# Shaping an antibody Fv against SufE

The target is the bacterial Fe-S cluster assembly protein SufE: MEETISRYKEDFDLFPTANDKLEYIFDLGKKHTTLPEEEKNDETFVEGCASAAWLVGKCKDGRLVLRGEGTSEMAKGMLTLLLDIFNNRTPDEILTFDPEKLHEMGVIELLSPVRQQSLEAFLNKVYAYAKRCKEKEIPNES

The starting binder is an antibody Fv: VH: EVKLEESGGGLVQPGGSMKLSCVASGFTSKVVFINWVRQSPEKGLEWVAEIQTWYSPEVTYYAESVKGRFTISSDKSKRSVYLQMNNLRAEDTGIYFCSLLQNRVLYWGQGTLVTVSS VL: QAVVTQESALTTSPGETVTLTCRSSTGFDSDIDDLNWVQEKPDHLFTGLIGGINKRAPGVPARFSGSLIGDKAALTITGAQTDDEAIYFCALYYGNSWVFGGGTKLTVL

This is the structural model for those sequences.
């Protein structure tokens, strides 16, 4: 997780202005994928996001596998970045992660208040999936 | 049920100082954006300052008209935000509100009156 | 510097549909802009009505709705009531600050 954050910090540090850094986030969104319609429901909905977004988490071989869909261009970019950090990690890696470390990338504080609160909503959803995966009472094997 | 309660307003002479307080409760987000906004008959609603409390150190922004004179701060253990106002001017007279952004909506307190007059 | 412009006054009647508008000199991006509608009643009672495009605050009646109409944000009151008489402010988050319009005085006769 921290190595991925450090790599993104190096990437964002190449851009001198806030607008350039935000443009890089939009470019990350070009890799954004979608979810099948049956996976977009009340269980996968990310409550509290500025635009509609869904996150699917499944436990596979002791790791949380995450997939998501966003509907705005900013959400698509941020989701791509956040999935790169959090996907395929152990529950303990996720649950012991200090969310303040995301600020080391130098981009979170550039987001509007609504987008920063959307990030919190995403993190809460990831932590809920990670907690279920750790307890092994949920489908954790495919 | 977000609740905001301002206090600390009153009468002060030009050049004086005053500290406003805002107690906030009932919000569910850890990512908290709290603003001071003032109202006067001549200028209507005017944003004064913002504090973003989930950062360490906290992030603050100020209106140009108050930079260098006003300081916004917080005490998370008391669920409180403060506005220290120094070198007050007649133009600072107004009703001061704290406002909290939650789920895209601004929540407001009842306001506290600040009068800067000789 | 963003400038937010609103009608200074509008008059309607009980049961009518009325639309208040808000324009920003910077334009609006419906996906990312943080735009609020705020109601002021006597004495200086401020209530947040709408955030974003059309998200009503908890407890706000369904007759209040928000939208974008062309290059303007709109607050629509469907079936206005006499106690909807108030001043309505449009608030835009821009450049790490809130920018307020001058407010629209709505009279319900």
């Amino acid at each position: 997780m921290e190595e991925t954050i450090s790599r993104y910090k190096e990437d964002f540090d190449l851009f001198p202005t806030a607008n350039d850094k935000l443009e890089y986030i939009f470019d990350l969104g070009k890799k954004h994928t979608t979810l099948p319609e049956e996976e977009k429901n009340d269980e996968t909905f990310v409550e509290g996001c500025a635009s509609a977004a869904w996150l699917v988490g499944k436990c596979k071989d002791g790791r949380l596998v995450l997939r998501g869909e966003g509907t705005s261009e900013m959400a698509k970019g941020m989701l791509t970045l956040l999935l790169d950090i959090f996907n395929n990690r152990t529950p303990d890696e996720i649950l012991t992660f200090d969310p303040e470390k995301l600020h080391e990338m130098g981009v979170i504080e550039l987001l509007s208040p609504v987008r920063q609160q959307s990030l919190e909503a995403f993190l809460n959803k990831v932590y809920a999936y990670a907690k279920r995966c750790k307890e092994k009472e949920i489908p954790n094997e495919s | 049920e977000v609740k905001l309660e301002e206090s600390g307003g009153g009468l002060v002479q030009p050049g004086g100082s005053m500290k406003l307080s805002c107690v906030a409760s009932g919000f569910t987000s850890k990512v908290v954006f709290i603003n001071w906004v003032r109202q006067s008959p001549e200028k209507g609603l005017e944003w004064v300052a913002e504090i973003q409390t989930w950062y360490s150190p906290e992030v603050t922004y100020y209106a140009e008209s108050v930079k260098g004179r006003f300081t916004i701060s917080s005490d998370k253990s008391k669920r409180s935000v403060y506005l220290q106002m120094n070198n007050l001017r007649a133009e600072d007279t107004g009703i001061y509100f704290c406002s909290l952004l939650q789920n895209r909506v601004l929540y407001w307190g009842q306001g506290t009156l600040v009068t800067v007059s000789s | 510097q963003a400038v937010v412009t609103q009608e200074s006054a509008l008059t309607t009647s009980p049961g009518e549909t009325v639309t208040l508008t808000c324009r920003s000199s910077t334009g609006f991006d419906s996906d990312i802009d943080d735009l609020n509608w705020v109601q002021e009643k006597p004495d200086h009672l401020f209530t947040g009505l709408i955030g974003g495009i059309n998200k009503r605050a908890p407890g706000v009646p369904a007759r209040f709705s928000g939208s974008l109409i062309g290059d303007k944000a709109a607050l629509t009151i469907t079936g206005a009531q006499t106690d909807d008489e108030a001043i309505y402010f449009c608030a835009l988050y821009y450049g790490n600050s809130w920018v307020f319009g001058g407010g629209t005085k709505l009279t319900v006769l």

The site of interest on SufE includes a helical stretch from Pro113 to Leu123, where nonpolar side chains sit among Arg115, Gln116, Gln117 and Glu120. Other helical residues, including Pro99, Glu100, His103 and Ile108, and loop residues such as Ala50, Ser72 and Ser112 extend the surface.

Every structure and binding effect described here is computed rather than measured. Residues are numbered sequentially along each chain, not by an antibody scheme.

## 1. Heavy-chain leucine 101 to aspartate

The starting design, which is the first running best, has no reliable modelled position on SufE, so no contacts can be assigned to heavy-chain Leu101 in CDR-H3. With aspartate there, the mutant is predicted to underperform the running best.

Its placement is also uncertain. A charged group costs more to bury than leucine does, but no contacts confirm that explanation.

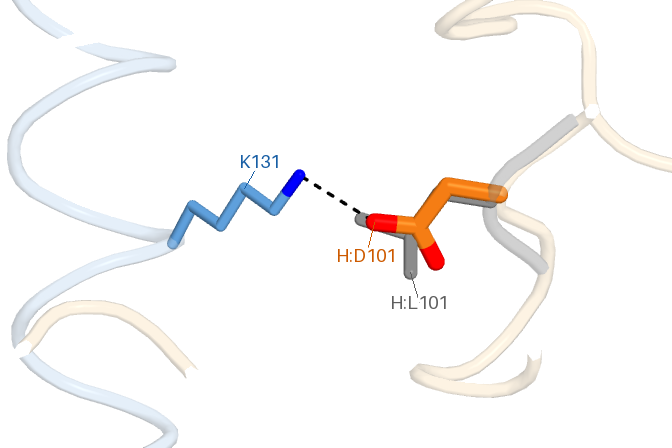
Heavy-chain leucine 101 to aspartate near target Lys131, with the old binder laid onto the new pose, the old side chain gray, the new one orange and target residues blue. The close-ups each come from a single predicted structure, whose polar contacts are dashed; the discussion ignores those that don't recur across predictions.

## 2. Light-chain tyrosine 93 to isoleucine

Light-chain Tyr93 in CDR-L3, with no established partner, gives up its aromatic ring for a branched aliphatic side chain. As a variant of the running best, this mutant is a weaker predicted binder.

Neither version settles convincingly on the target, so the reason remains open.

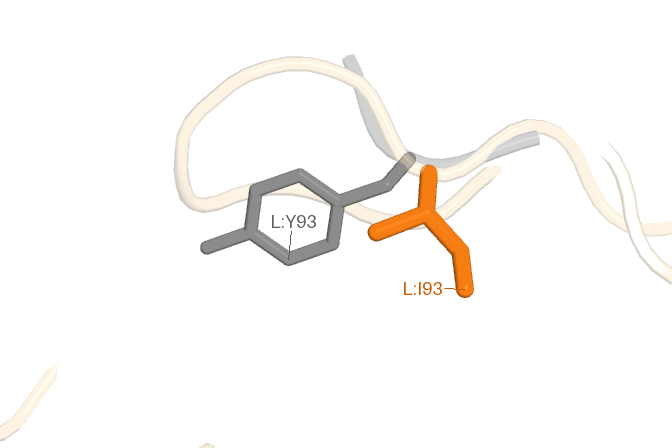
Light-chain tyrosine 93 to isoleucine, with the old binder laid onto the new pose and no target residue close enough to draw.

## 3. Heavy-chain phenylalanine 33 to tryptophan

Heavy-chain Phe33 in CDR-H1, whose contacts are likewise unknown, becomes the larger tryptophan. The change weakens predicted binding.

The added aromatic surface brings no well-defined complex, and there are no dependable contacts to interpret.

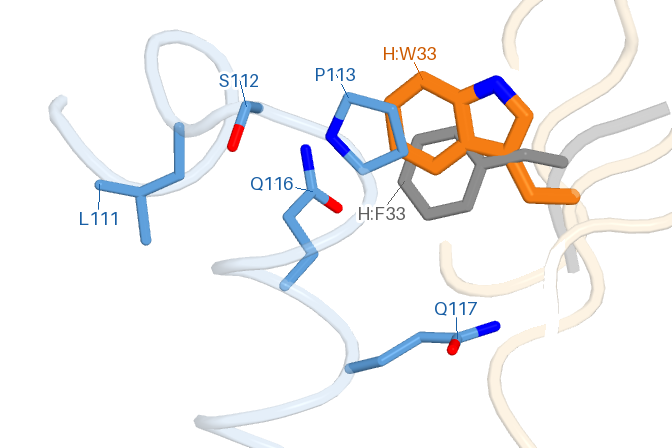
Heavy-chain phenylalanine 33 to tryptophan, with target Leu111, Ser112, Pro113, Gln116 and Gln117.

## 4. Changes in CDR-H1 and CDR-L3

This mutant combines heavy-chain serine 29 to alanine, heavy-chain phenylalanine 33 to proline and light-chain tyrosine 93 to tryptophan. None of the old residues has an assignable contact. Binding after these changes is predicted to be reduced.

The complex remains ill defined, and the three effects cannot be separated. The starting design stays the running best.

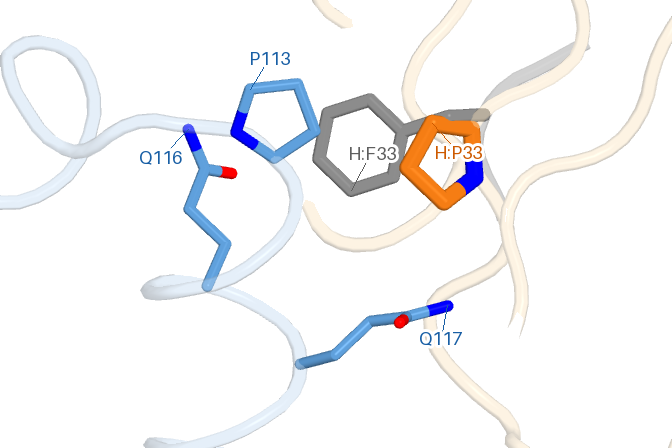
Heavy-chain phenylalanine 33 to proline, with target Pro113, Gln116 and Gln117.

## 5. Light-chain serine 30 to aspartate

Light-chain Ser30, also without a known partner, lies in an already acidic CDR-L1. Aspartate here yields a binder that is expected to grip the target far more firmly than the running best, and the change is carried forward.

The Fv now takes a defined position, with the backbone of light-chain Asp30 hydrogen-bonded to target Arg115. Serine could also make a backbone bond, so this contact alone does not explain the gain. The extra negative charge may favor the approach to the arginine or alter the loop's shape.

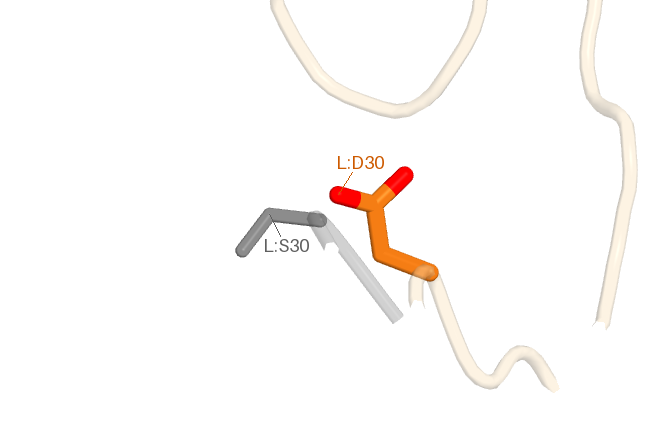
Light-chain serine 30 to aspartate, with no target residue close enough to draw.

## 6. Changes across the heavy-chain CDRs

The heavy chain takes phenylalanine 33 to valine, serine 56 to lysine and valine 105 to isoleucine. Beforehand, its Phe33 rests against target Pro113, Gln116 and Gln117, its Ser56 makes a backbone hydrogen bond to target Glu100, and its Val105 has no lasting contact. The mutant's predicted binding far outperforms the running best, and all three changes are kept.

Heavy-chain Val33 retains only target Pro113, heavy-chain Lys56 grazes target Glu100, and heavy-chain Ile105 remains unengaged. The new contacts arise elsewhere. Target Gln116 gains a hydrogen bond with heavy-chain Gln52 and packing from heavy-chain Trp54, while target Gln117 bonds to the backbone of heavy-chain Asn103. Light-chain Asp34 loses a bond to the backbone of target Val114. A smaller residue at heavy-chain position 33 may let neighboring loops close on the helix, although no single change can be credited.

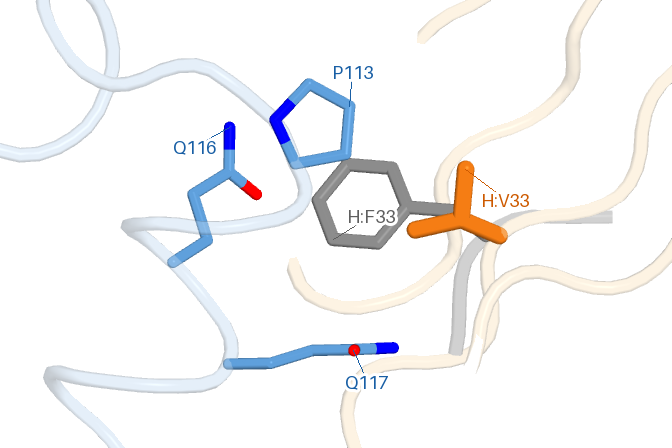
Heavy-chain phenylalanine 33 to valine, with target Pro113, Gln116 and Gln117.

## 7. Changes in CDR-H1, CDR-H2 and CDR-L1

Heavy-chain serine 29 to threonine and tryptophan 54 to proline accompany light-chain aspartate 30 to asparagine. The serine hydrogen-bonds to target Glu120, and the aspartate's backbone to target Arg115. The tryptophan lies against target Ile108, Gln116, Leu119, Glu120 and Leu123. This variant of the running best is predicted to be a far weaker binder.

Heavy-chain Pro54 only brushes target Glu100. Heavy-chain Thr29 trades the hydrogen bond for packing on target Gln117, and heavy-chain Lys30 now leans on target Glu120. Light-chain Asn30 preserves its backbone bond to target Arg115, while light-chain Asp33 loses its own. Removal of the broad indole surface is the likeliest cause, though this mutant does not isolate it.

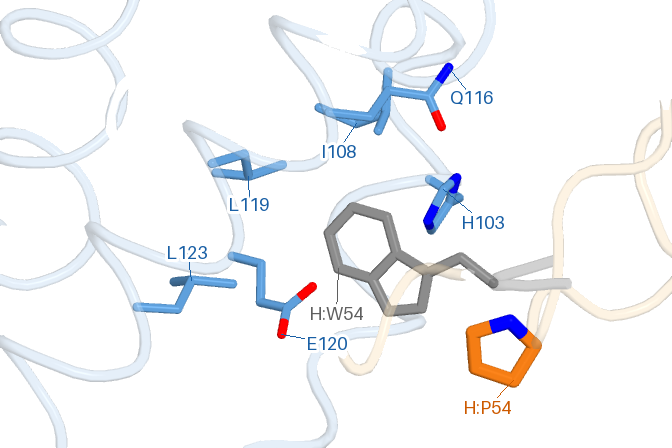
Heavy-chain tryptophan 54 to proline, with target His103, Ile108, Gln116, Leu119, Glu120 and Leu123.

## 8. Heavy-chain tyrosine 55 to lysine

Heavy-chain Tyr55 in CDR-H2 contacts target His103, Ile108 and Gln116, and hydrogen-bonds to the backbone of that isoleucine. Changing it to lysine weakens modelled binding.

The lysine makes only glancing contact with target Glu109 and Gln116. Heavy-chain Gln52 loses its bond to target Gln116, and heavy-chain Trp54 exchanges target Ile108 and Leu119 for Pro113. A new bond from light-chain Lys55 to the backbone of target Cys49 does not compensate. The tyrosine ring probably both supplies packing and helps seat the adjacent tryptophan.

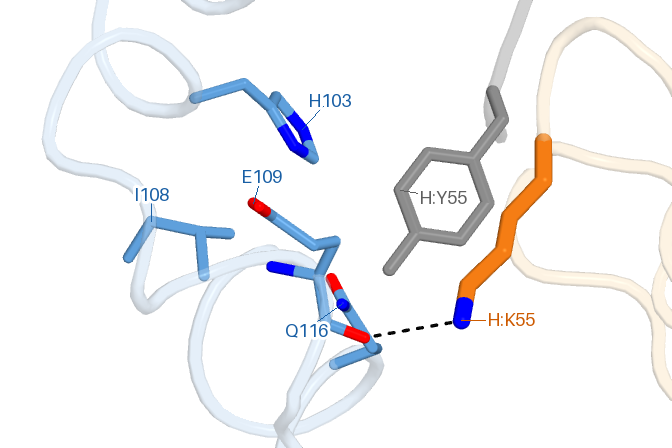
Heavy-chain tyrosine 55 to lysine, with target His103, Ile108, Glu109 and Gln116.

## 9. Changes in CDR-H3 and CDR-L1

Heavy-chain leucine 101 to phenylalanine joins light-chain aspartate 30 to lysine and aspartate 31 to valine. The leucine covers target Pro113 and Val114, and its backbone bonds to target Gln117. Light-chain Asp30 has its backbone bond to target Arg115. Light-chain Asp31 touches target Phe26, Glu73 and Met74, with hydrogen bonds to the backbones of the latter two and to target Ser72. The changes yield a binder expected to grip less firmly than the running best.

Phenylalanine keeps the leucine's contacts, but neither new light-chain residue engages the target steadily, and light-chain Ile32 leaves target Phe26. Light-chain Asp33 swaps its backbone bond to target Arg115 for a salt bridge. The lost contacts suggest that CDR-L1 suffers without its two carboxylates, although the phenylalanine may also contribute.

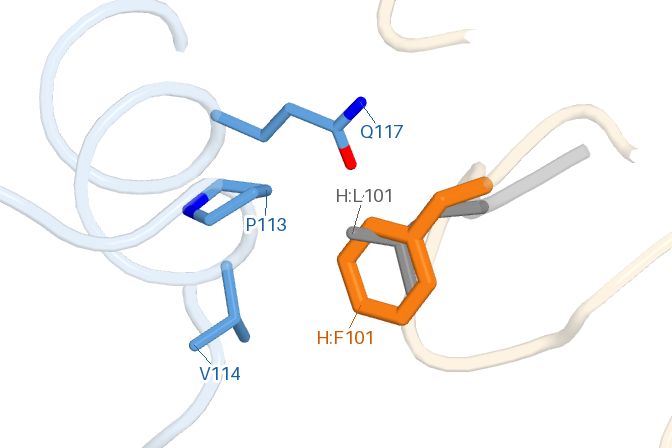
Heavy-chain leucine 101 to phenylalanine, with target Pro113, Val114 and Gln117.

## 10. Heavy-chain lysine 30 to arginine

Heavy-chain Lys30 in CDR-H1 hydrogen-bonds through its backbone to target Glu120. The arginine mutant's computed binding roughly parallels the running best, and lysine stays.

Arginine makes the same bond. Exchanging one long cation for another plausibly matters little when the main chain provides the contact.

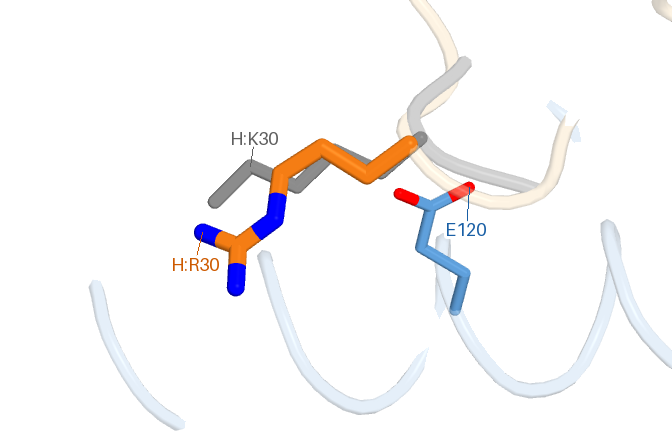
Heavy-chain lysine 30 to arginine, with target Glu120.

## 11. Heavy-chain leucine 101 to serine

Heavy-chain Leu101, lying over target Pro113 and Val114 with its backbone bonded to target Gln117, becomes a small polar residue. As a variant of the running best, the mutant is predicted to be a weaker binder.

Serine keeps the backbone bond but loses both nonpolar contacts, and heavy-chain Trp54 parts from target Ile108. The proline and valine appear to need a hydrophobic side chain long enough to cover them.

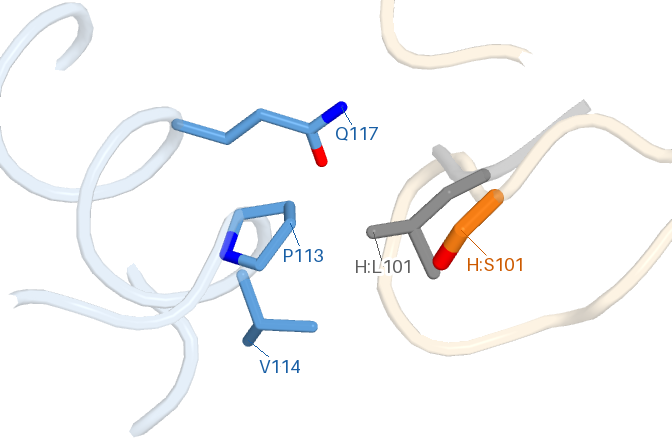
Heavy-chain leucine 101 to serine, with target Pro113, Val114 and Gln117.

## 12. Heavy-chain leucine 101 to aspartate in a new background

The first mutant's change returns, now with the leucine modelled against target Pro113 and Val114 and bonded to target Gln117. It greatly weakens predicted binding.

Again only the backbone bond survives at this position, and light-chain Ile32 loses touch with target Phe26. The larger penalty than with serine suggests an added cost of stripping water from a carboxylate beside a nonpolar patch.

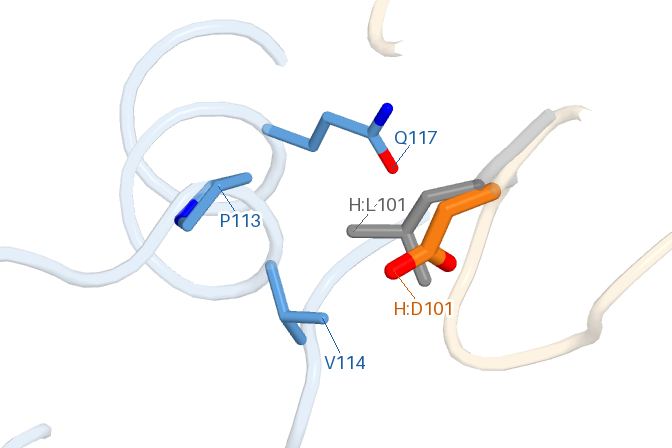
Heavy-chain leucine 101 to aspartate, with target Pro113, Val114 and Gln117.

## 13. Heavy-chain proline 57 to threonine

Heavy-chain Pro57 in CDR-H2 has no persistent contact with SufE. Binding after the change to threonine is predicted to be greatly improved, and this mutant becomes the running best.

The threonine hydrogen-bonds to target Glu100 through both backbone and side chain, and rests on target His103. Heavy-chain Trp54 gains packing with target Pro99 and Leu102 and a bond to that proline's backbone. Heavy-chain Arg104 no longer sits near the like charge of target Arg115, while light-chain Asp30 loses its bond to the same residue. Threonine offers an amide hydrogen and a hydroxyl, both absent from proline and both suited to a carboxylate. Its freer backbone may also let the tryptophan settle deeper.

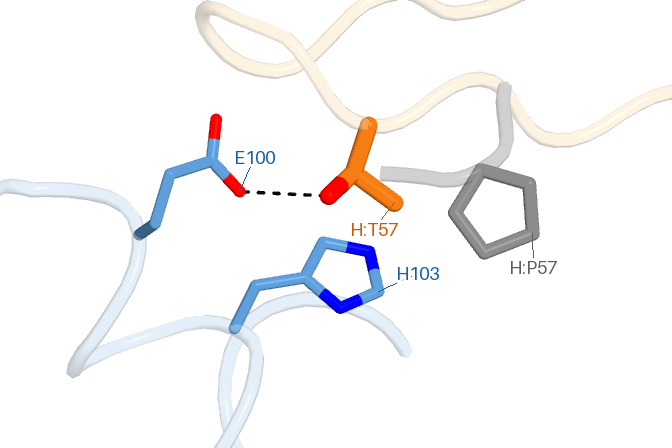
Heavy-chain proline 57 to threonine, with target Glu100 and His103 and the old binder laid onto the new pose.

## 14. Heavy-chain tryptophan 54 to methionine

Heavy-chain Trp54 now contacts target Pro99, Glu100, Leu102, His103, Ile108, Gln116, Leu119 and Leu123, and bonds to the proline's backbone. Methionine here yields a binder expected to grip far less firmly than the running best.

The methionine reaches only target His103 and Gln116, and heavy-chain Asn103 loses its backbone bond to target Gln117. Hydrophobicity alone seems insufficient. This result and the earlier proline mutant both fit a pocket that favors a broad, rigid ring.

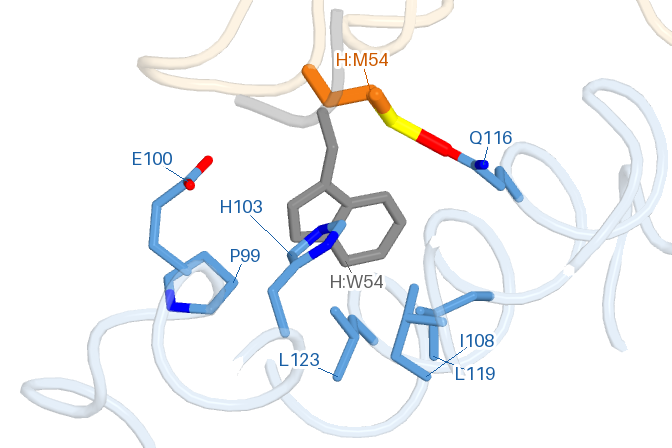
Heavy-chain tryptophan 54 to methionine, with target Pro99, Glu100, His103, Ile108, Gln116, Leu119 and Leu123.

## 15. Changes at heavy-chain positions 29, 50 and 104

The heavy chain takes serine 29 to phenylalanine, glutamate 50 to isoleucine and arginine 104 to proline, one in each CDR. The serine bonds to target Glu120, and the glutamate skims target Pro113. The arginine touches target Ala50 and Val114 and bonds to the alanine's backbone. The mutant's predicted binding is about level with the running best, and the changes are not kept.

The phenylalanine grazes target Gln117 and Glu120, the isoleucine remains marginal, and the proline has no steady contact. New hydrogen bonds join the backbone of heavy-chain Val31 to target Glu120, and heavy-chain Asn103 to the backbone of target Gly48. These may offset the losses.

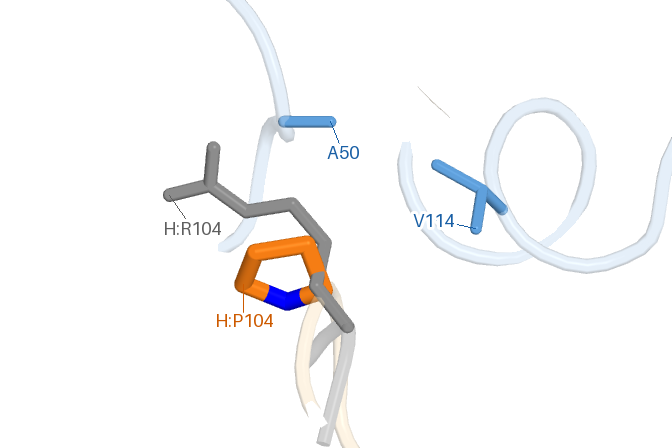
Heavy-chain arginine 104 to proline, with target Ala50 and Val114.

## What SufE wants from a binder

The best design overall is mutant 13, predicted to bind far better than the start, with a confidently modelled interface. It carries light-chain Asp30 and heavy-chain Val33, Lys56, Thr57 and Ile105.

Its sequence is: VH: EVKLEESGGGLVQPGGSMKLSCVASGFTSKVVVINWVRQSPEKGLEWVAEIQTWYKTEVTYYAESVKGRFTISSDKSKRSVYLQMNNLRAEDTGIYFCSLLQNRILYWGQGTLVTVSS VL: QAVVTQESALTTSPGETVTLTCRSSTGFDDDIDDLNWVQEKPDHLFTGLIGGINKRAPGVPARFSGSLIGDKAALTITGAQTDDEAIYFCALYYGNSWVFGGGTKLTVL

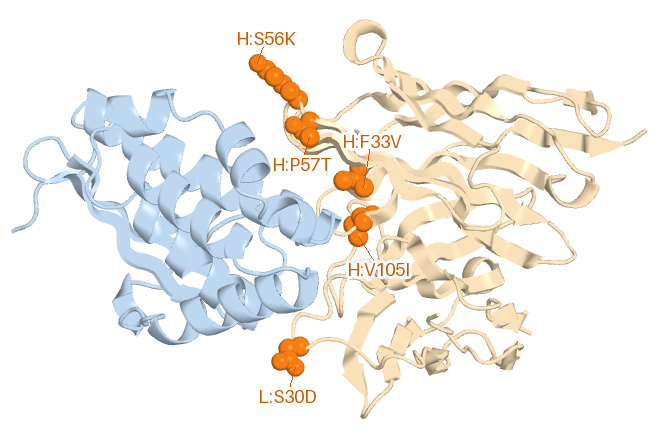
The whole final complex, with the target pale blue, the binder pale orange and side chains that differ from the start as orange spheres.

The predictions favor two nonpolar anchors on the heavy chain: tryptophan at 54, in the pocket lined by target Pro99, Leu102, Ile108, Leu119 and Leu123, and a leucine-like side chain at 101, over target Pro113 and Val114. They also favor tyrosine over lysine at heavy-chain 55, and a hydrogen-bond donor such as threonine at heavy-chain 57, facing target Glu100. A compact valine at heavy-chain 33 is supported only as part of a combined change.

Around these anchors, the heavy-chain loops hydrogen-bond to target Gln116, Gln117 and Glu120, often through the backbone. On the light chain, the predictions favor an acidic CDR-L1, where Asp33 pairs with target Arg115, Asp34 bonds to target Ser112 and Asp31 meets target Ser72. Light-chain Asp30 brings a large predicted gain on introduction, although it has no steady contact in the final complex.

The predictions argue against replacing the indole at heavy-chain 54 with a smaller side chain, placing serine or especially aspartate at heavy-chain 101, and leaving proline at heavy-chain 57. Less certainly, they also disfavor stripping negative charge from CDR-L1.